The binder covers a largely helical surface of an isomerase from Streptomycetaceae, where leucines and alanines form a hydrophobic strip bordered by polar and charged side chains.

The target sequence is: MPHITVDYSDVLADTFDRRGFGRALHPLIAQTVEGTPHTCKTQFRRADECVIADGESDIAMVHVQVALLSGRTPEIKEGLSRAVLQLLRSYVGTAPGRALHTSVDVTDLDRGCYSSHTEGPAEPEPRTVGA

The starting minibinder, 70 residues long, is: LEELKKLYADLSALIARMEEIMAKYPSGEYAEKVKEMYRAVVFINAFLEIKILKLEAKQREENGEDHHHN

Here is the predicted structure of the unmutated complex.
Amino acid sequence: MPHITVDYSDVLADTFDRRGFGRALHPLIAQTVEGTPHTCKTQFRRADECVIADGESDIAMVHVQVALLSGRTPEIKEGLSRAVLQLLRSYVGTAPGRALHTSVDVTDLDRGCYSSHTEGPAEPEPRTVGA
Amino acid sequence: LEELKKLYADLSALIARMEEIMAKYPSGEYAEKVKEMYRAVVFINAFLEIKILKLEAKQREENGEDHHHN
Repeated sequence: MPHITVDYSDVLADTFDRRGFGRALHPLIAQTVEGTPHTCKTQFRRADECVIADGESDIAMVHVQVALLSGRTPEIKEGLSRAVLQLLRSYVGTAPGRALHTSVDVTDLDRGCYSSHTEGPAEPEPRTVGA
Repeated sequence: LEELKKLYADLSALIARMEEIMAKYPSGEYAEKVKEMYRAVVFINAFLEIKILKLEAKQREENGEDHHHN
């Protein structure tokens, strides 16, 4: 049940294809965890203000956290972090005159501490037996 | 496995070349097409990297068992 959060500088809102990134990201993560893309959930959070380094440079940022149920080796998680970073870079545009910092972190969720539930629309059917 | 590693290296070189081209020609209709191709190549190479890592991990596990057998 992977959970992904993407924090990004608000100045990237018009150039960062967030929906495209999320759709490409989910199959990659599903391959890594030997699951299916429909179990992945990605949230995008816009940062209204950022202070980076000395705060005087005009730097935009994107930071991706990928939370996986535990069980993958450090080598696989490191590889995933690099793969996600490269994919992210292909979807983040550059603003003229602005540096870009991108980063990815892969962490474990404790299997014993994770719970989830999915709910769908209720069927609005009246009683139908014998009708 | 060896064939997949060769493909990964070739695609990685192509990615670096495409990044150079996009930096030199950043706008226009041609630039948009190159960017679409770049995303596709990056996607395939990311998949390939994960598959290679999984296969290498499986191979190390099997080699370790072979060492203990003797």

All structures and binding effects described here are computed predictions, not laboratory measurements.

The binder lays its second helix along the strip, which includes the target's Leu28, Ala83 and Leu87. Each mutant is made from, and compared with, the baseline, meaning the best design so far. Changes are always in the binder, and in its second helix unless placed elsewhere.

Changing arginine 39 to serine gives a mutant predicted to bind far worse. The arginine forms a salt bridge with the target's Asp17, hydrogen-bonds to the Ser90 backbone and rests against Ser90 and Tyr91. Serine only grazes Ser90, and probably lacks both the reach and the charge this site favors.

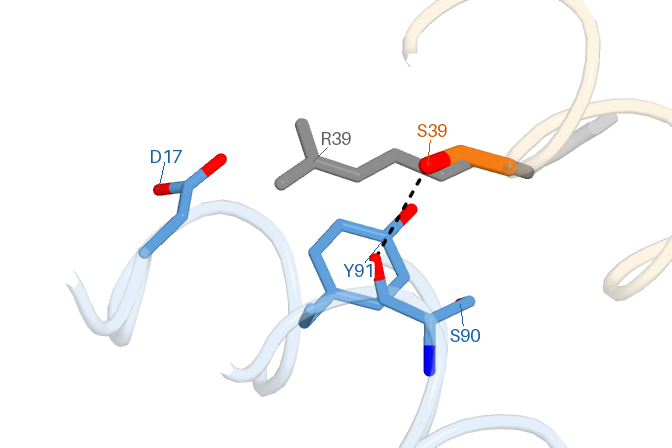
Arginine 39 to serine is shown with the old side chain gray, the new one orange, and target residues Asp17, Ser90 and Tyr91 blue. Throughout, dashed lines are the polar contacts of just the one model drawn; the description keeps to bonds found in a majority of the models.

With phenylalanine 47 to leucine, predicted affinity is about the same. Leucine loses the target's Pro27 but keeps Leu28, Gln31 and a backbone hydrogen bond to Gln31, so the ring appears dispensable. Ties like this leave the baseline in place.

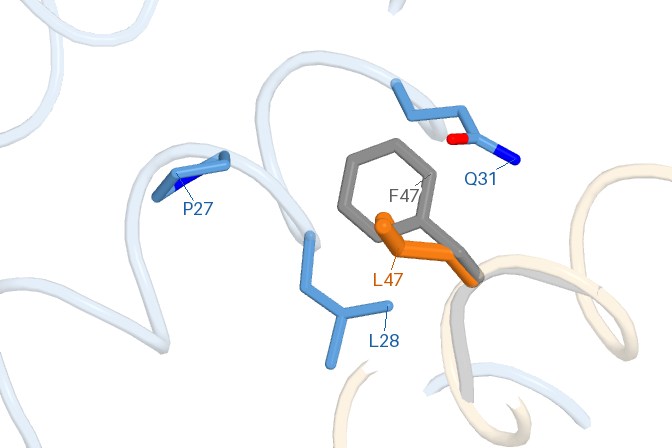
Phenylalanine 47 to leucine appears beside the target's Pro27, Leu28 and Gln31.

A mutant combining arginine 39 to alanine with isoleucine 50 to tyrosine ranks far lower. It cannot be placed reliably on the target, so its contacts are unknown. Alanine cannot form arginine's salt bridge, and tyrosine may crowd isoleucine's site among the target's Gln31, Thr32, Leu80 and Ala83, but the effects cannot be separated.

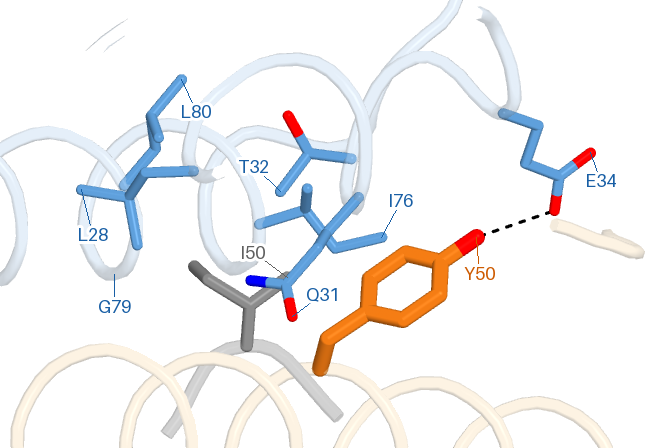
Isoleucine 50 to tyrosine is shown among target residues including Gln31, Thr32 and Leu80.

Glutamate 19 to histidine, in the first helix, together with valine 42 to glutamate, is predicted to destabilize the complex greatly. Again, no dependable arrangement emerges. Glu19 pairs with the target's Arg89 in the baseline, while Val42 nestles against Gln86, Leu87 and Ser90. Losing the salt bridge or burying a charge could each be costly.

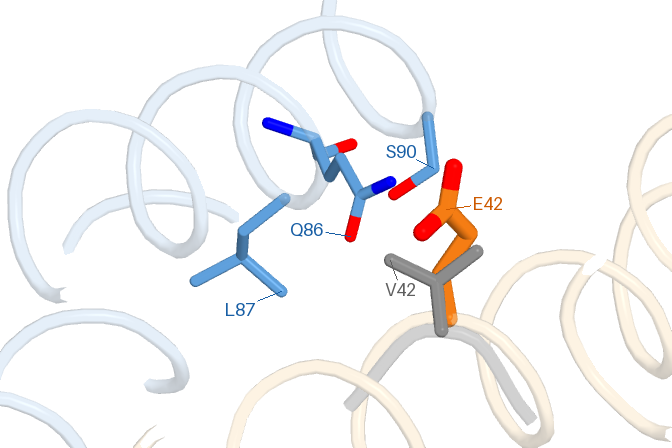
Valine 42 to glutamate is drawn with the target's Gln86, Leu87 and Ser90.

Glutamate 49 to arginine ranks about level with the baseline. A salt bridge to the target's Arg82 gives way to neighboring positive charges, though the new side chain lies against Arg82 and Ala83. Either the bridge contributes little or this packing compensates.

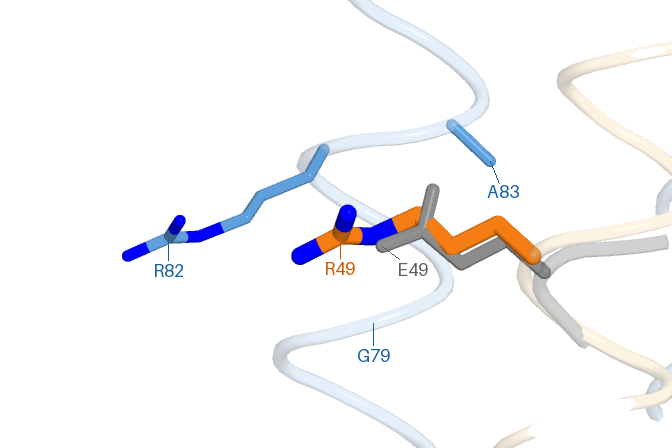
Glutamate 49 to arginine appears with the target's Gly79, Arg82 and Ala83.

The mutant with phenylalanine 47 to methionine and alanine 57 to isoleucine is predicted to bind better. Methionine keeps the target's Leu28 and Gln31 but not Pro27, while isoleucine reaches Glu75 and Ile76, where alanine has no steady contact. The binder's Leu53 shifts from the target's Gly79 onto that same pair, and the binder's Arg60 gains a salt bridge to Glu75. The extended interface may explain the gain, although neither change is tested alone. Both enter the baseline.

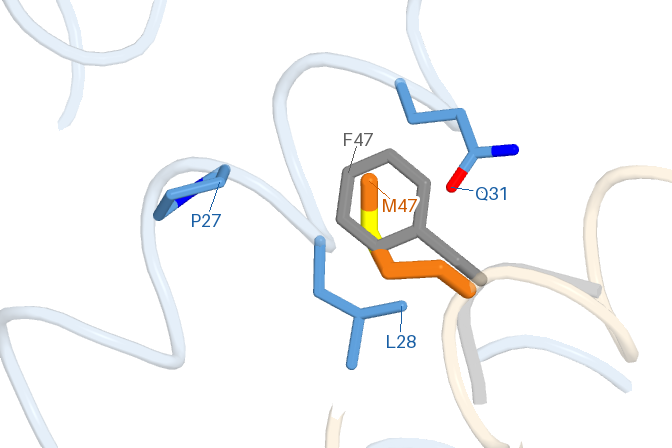
Phenylalanine 47 to methionine is shown beside the target's Pro27, Leu28 and Gln31.

Pairing phenylalanine 43 to leucine with leucine 53 to asparagine lowers predicted affinity. Leu43 retains the target's Ala24 and Leu87 but loses Pro27. Asn53 exchanges packing against the target's Glu75 and Ile76 for a hydrogen bond to the Glu75 backbone, which may not repay the cost of taking a polar group out of water.

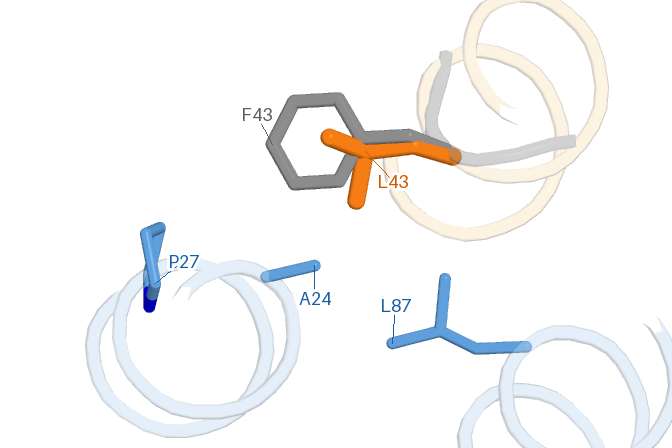
Phenylalanine 43 to leucine is drawn with the target's Ala24, Pro27 and Leu87.

When phenylalanine 43 to leucine comes with isoleucine 57 to glutamate, the ranking hardly moves. Leu43 again loses the target's Pro27, and Glu57 leaves Glu75 and Ile76 to hydrogen-bond with Thr73. This points to Asn53 as the previous mutant's likelier problem. Yet Leu53 also loses its contacts here, so lost packing alone does not explain that result.

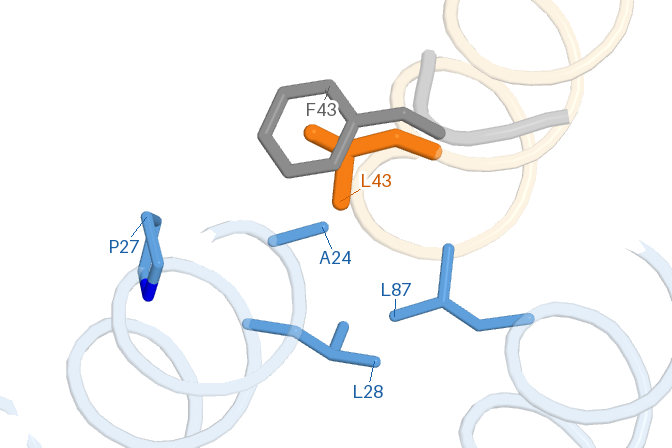
Phenylalanine 43 to leucine appears with the target's Ala24, Pro27, Leu28 and Leu87.

With glutamate 49 to phenylalanine, the design is predicted to bind more tightly. The salt bridge to the target's Arg82 is replaced by a ring lying against Gly79 and Arg82, while the binder's Ala46 loses touch with the target's Ala83. Glycine has no side chain, so it plausibly leaves a flat patch for the ring to cover. Phe49 joins the baseline.

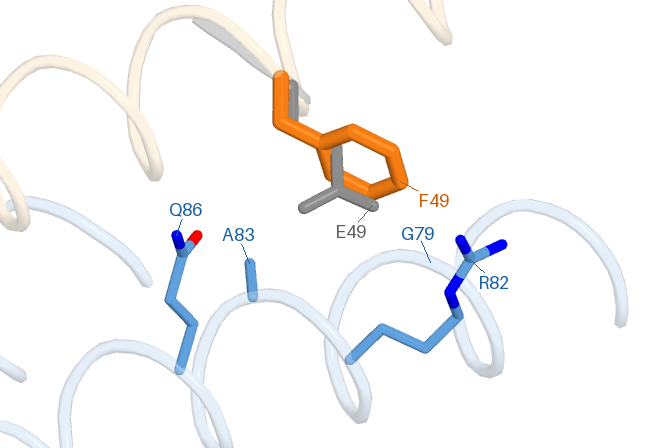
Glutamate 49 to phenylalanine is shown with the target's Gly79, Arg82, Ala83 and Gln86.

Arginine 39 to tyrosine plus phenylalanine 49 to asparagine ranks much lower. Tyrosine keeps only the target's Tyr91 from arginine's partners, and asparagine leaves Gly79 and Arg82 to merely brush Ala83 and Gln86. The binder's Val42 and Phe43 also shed contacts, though its Tyr38 gains a hydrogen bond. The earlier serine mutant suggests that removing arginine could suffice.

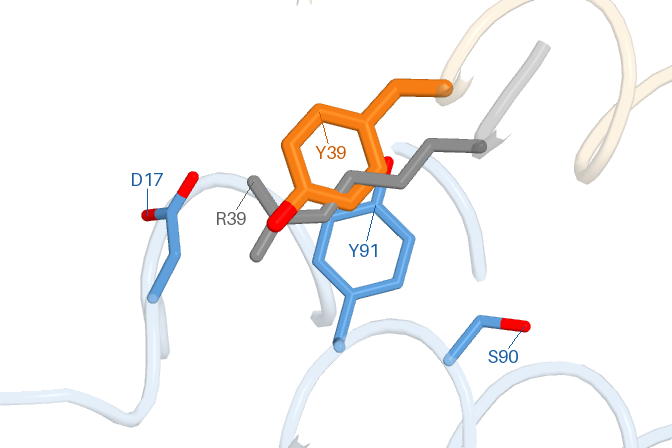
Arginine 39 to tyrosine appears beside the target's Asp17, Ser90 and Tyr91.

Phenylalanine 43 to tryptophan leaves predicted affinity essentially unchanged. The larger ring still meets the target's Ala24, Pro27 and Leu87, and adds a hydrogen bond to the Ala24 backbone. Such bonds often just replace bonds to water.

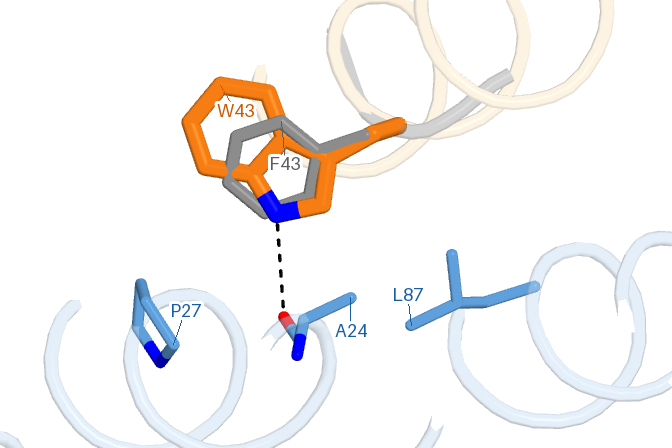
Phenylalanine 43 to tryptophan is drawn with the target's Ala24, Pro27 and Leu87.

The lysine 51 to threonine mutant is predicted to bind about as well as the baseline. A glancing contact with the target's Gln31 becomes a hydrogen bond. However, the binder's Met47 and Lys54 lose hydrogen bonds to the target's Gln31 and Thr32, respectively, perhaps cancelling the gain.

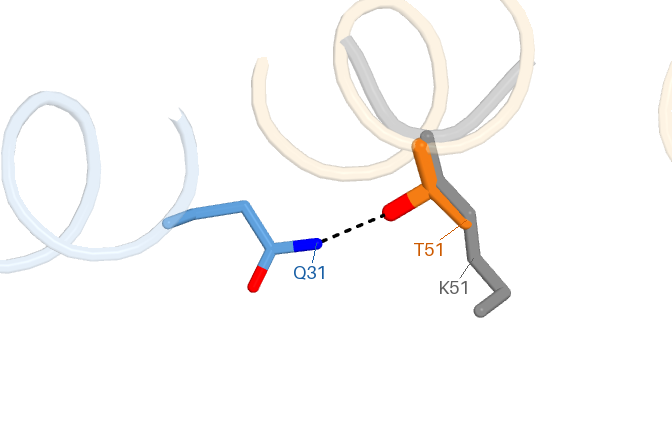
Lysine 51 to threonine is shown beside the target's Gln31.

Arginine 39 to glutamate, combined with valine 42 to phenylalanine, gives far lower predicted affinity. Glutamate forfeits arginine's contacts and brings negative charge near the target's Asp17, which probably repels it. Phenylalanine adds the target's Leu87 and Arg89 to valine's Gln86 and Ser90, but its own effect cannot be isolated.

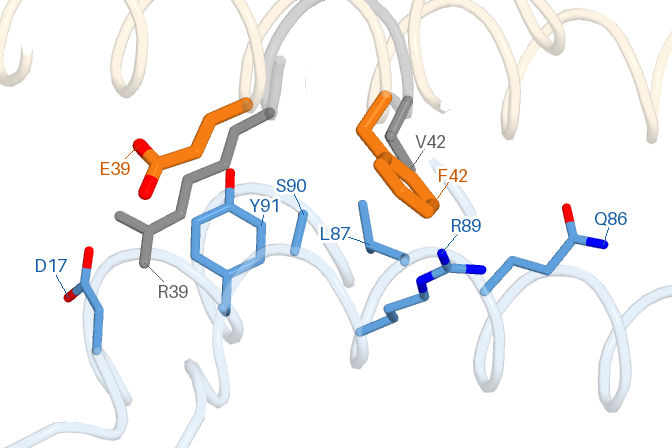
Valine 42 to phenylalanine and arginine 39 to glutamate appear with target residues including Asp17, Leu87, Arg89 and Ser90.

Alanine 13 to serine, in the first helix, and aspartate 66 to lysine, in the tail, together make no appreciable difference to the ranking. Neither position contacts the target steadily, before or after.

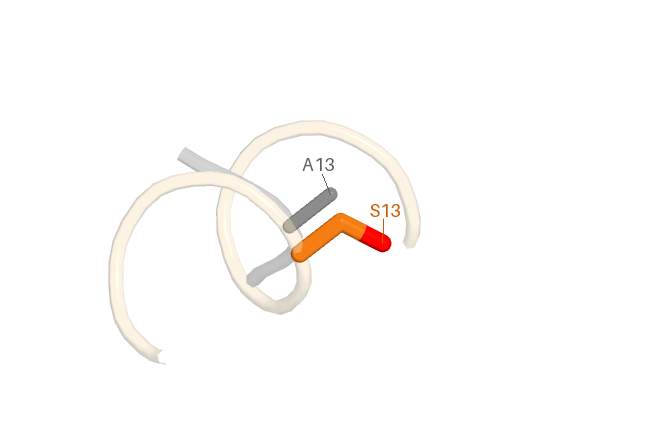
Alanine 13 to serine is shown with no target residue close enough to draw.

A mutant carrying isoleucine 50 to threonine and, in the tail, asparagine 70 to methionine ranks alongside the baseline. Threonine stays against the target's Thr32, loses Ala83 and turns packing with Gln31 into a hydrogen bond, apparently a fair trade. Position 70 has no lasting contact either way.

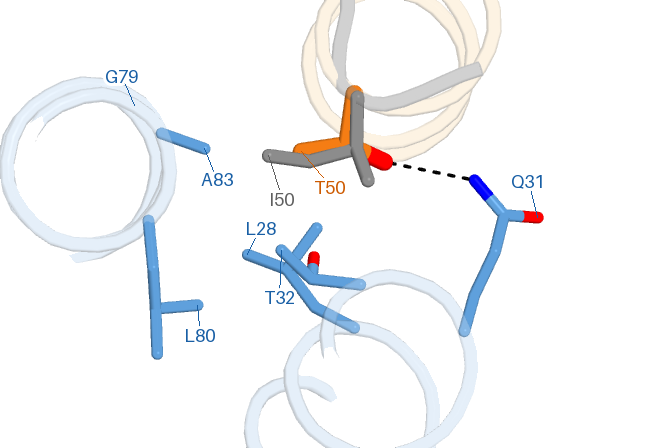
Isoleucine 50 to threonine is drawn among target residues including Gln31, Thr32 and Ala83.

With alanine 46 to methionine and arginine 60 to tyrosine, the complex is predicted to be about equally stable. Methionine extends beyond the target's Leu28 to Ala83 and Gln86, while tyrosine gives up the salt bridge to Glu75. Gain and loss may balance, or both may be small.

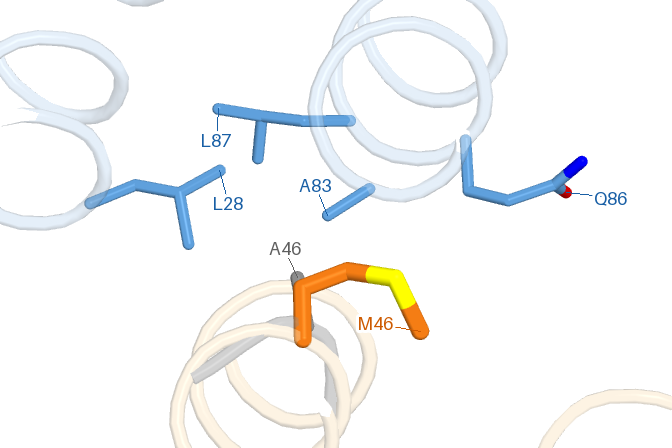
Alanine 46 to methionine appears with the target's Leu28, Ala83, Gln86 and Leu87.

Phenylalanine 49 to tyrosine with lysine 51 to isoleucine yields similar predicted affinity. The ring still covers the target's Gly79 but leaves Arg82. Ile51 settles against the target's Gln31 as the binder's Ile50 withdraws from it, suggesting that contact is mostly redistributed.

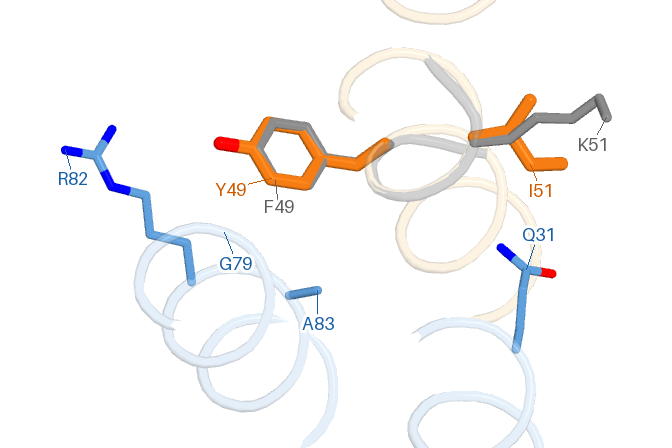
Phenylalanine 49 to tyrosine and lysine 51 to isoleucine are shown with the target's Gln31, Gly79, Arg82 and Ala83.

Alanine 46 to valine plus phenylalanine 49 to aspartate ranks about the same. Valine adds the target's Ala83 and Gln86 to Leu28, whereas aspartate makes no steady contact. The added packing may offset the missing ring, though the valine is never tested alone.

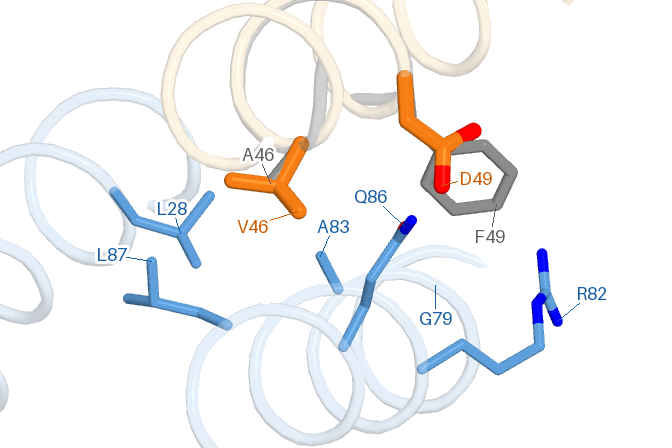
Alanine 46 to valine and phenylalanine 49 to aspartate appear with target residues including Leu28, Arg82, Ala83 and Gln86.

Given isoleucine 15 to arginine, in the first helix, and valine 42 to tyrosine, the design is predicted to bind far more weakly. Position 15 only skims the target's Gln86 in either form, and tyrosine keeps Gln86 and Ser90 while adding Arg89. These contacts do not explain the drop, though bulk at position 42 is one possible cause.

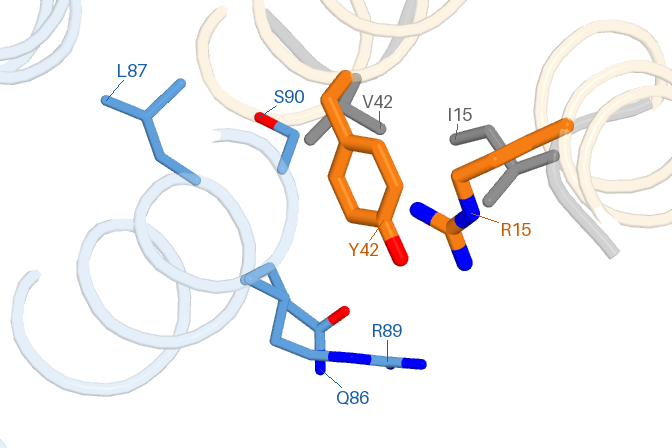
Valine 42 to tyrosine and isoleucine 15 to arginine are drawn with the target's Gln86, Leu87, Arg89 and Ser90.

The best design overall carries phenylalanine 47 to methionine, glutamate 49 to phenylalanine and alanine 57 to isoleucine. It ranks far higher than the start, and its interface is predicted with confidence.

Its sequence is: LEELKKLYADLSALIARMEEIMAKYPSGEYAEKVKEMYRAVVFINAMLFIKILKLEIKQREENGEDHHHN

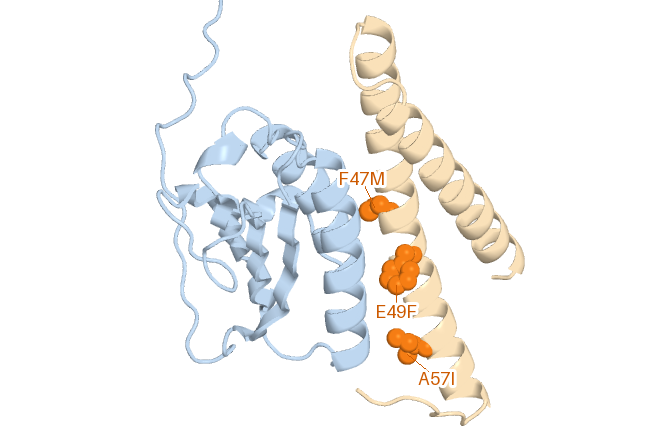
The whole final complex shows the target in pale blue and the binder in pale orange, with side chains that differ from the start as orange spheres.

Against this target, the predictions favor a helix with a hydrophobic face and complementary charges around it. The clearest preference is for arginine at binder position 39, facing the target's Asp17, since every mutant lacking it ranks far lower. Compact valine is the safest choice at 42, where charged or aromatic replacements accompany large predicted losses, although always alongside another change.

In the middle of the face, the predictions accept phenylalanine, tryptophan or leucine at 43 and methionine, leucine or phenylalanine at 47, over the target's Ala24, Pro27 and Leu28. Position 46 appears to have room for valine or methionine as well as alanine. At 50, isoleucine or threonine fits, while tyrosine is suspect. Phenylalanine at 49, over the target's Gly79 and Arg82, ranks above glutamate, though a ring seems unnecessary with valine at 46.

At the far end, the favored design sets Leu53 and Ile57 against the target's Glu75 and Ile76, with position 57 apparently tolerant and asparagine at 53 probably best avoided. Its Lys54 and Arg60 pair with the target's Glu34 and Glu75, respectively. Adding hydrogen bonds along this face brings no predicted gain in these mutants, whereas the gains that do appear accompany wider nonpolar contact with the binder's Arg39 left in place.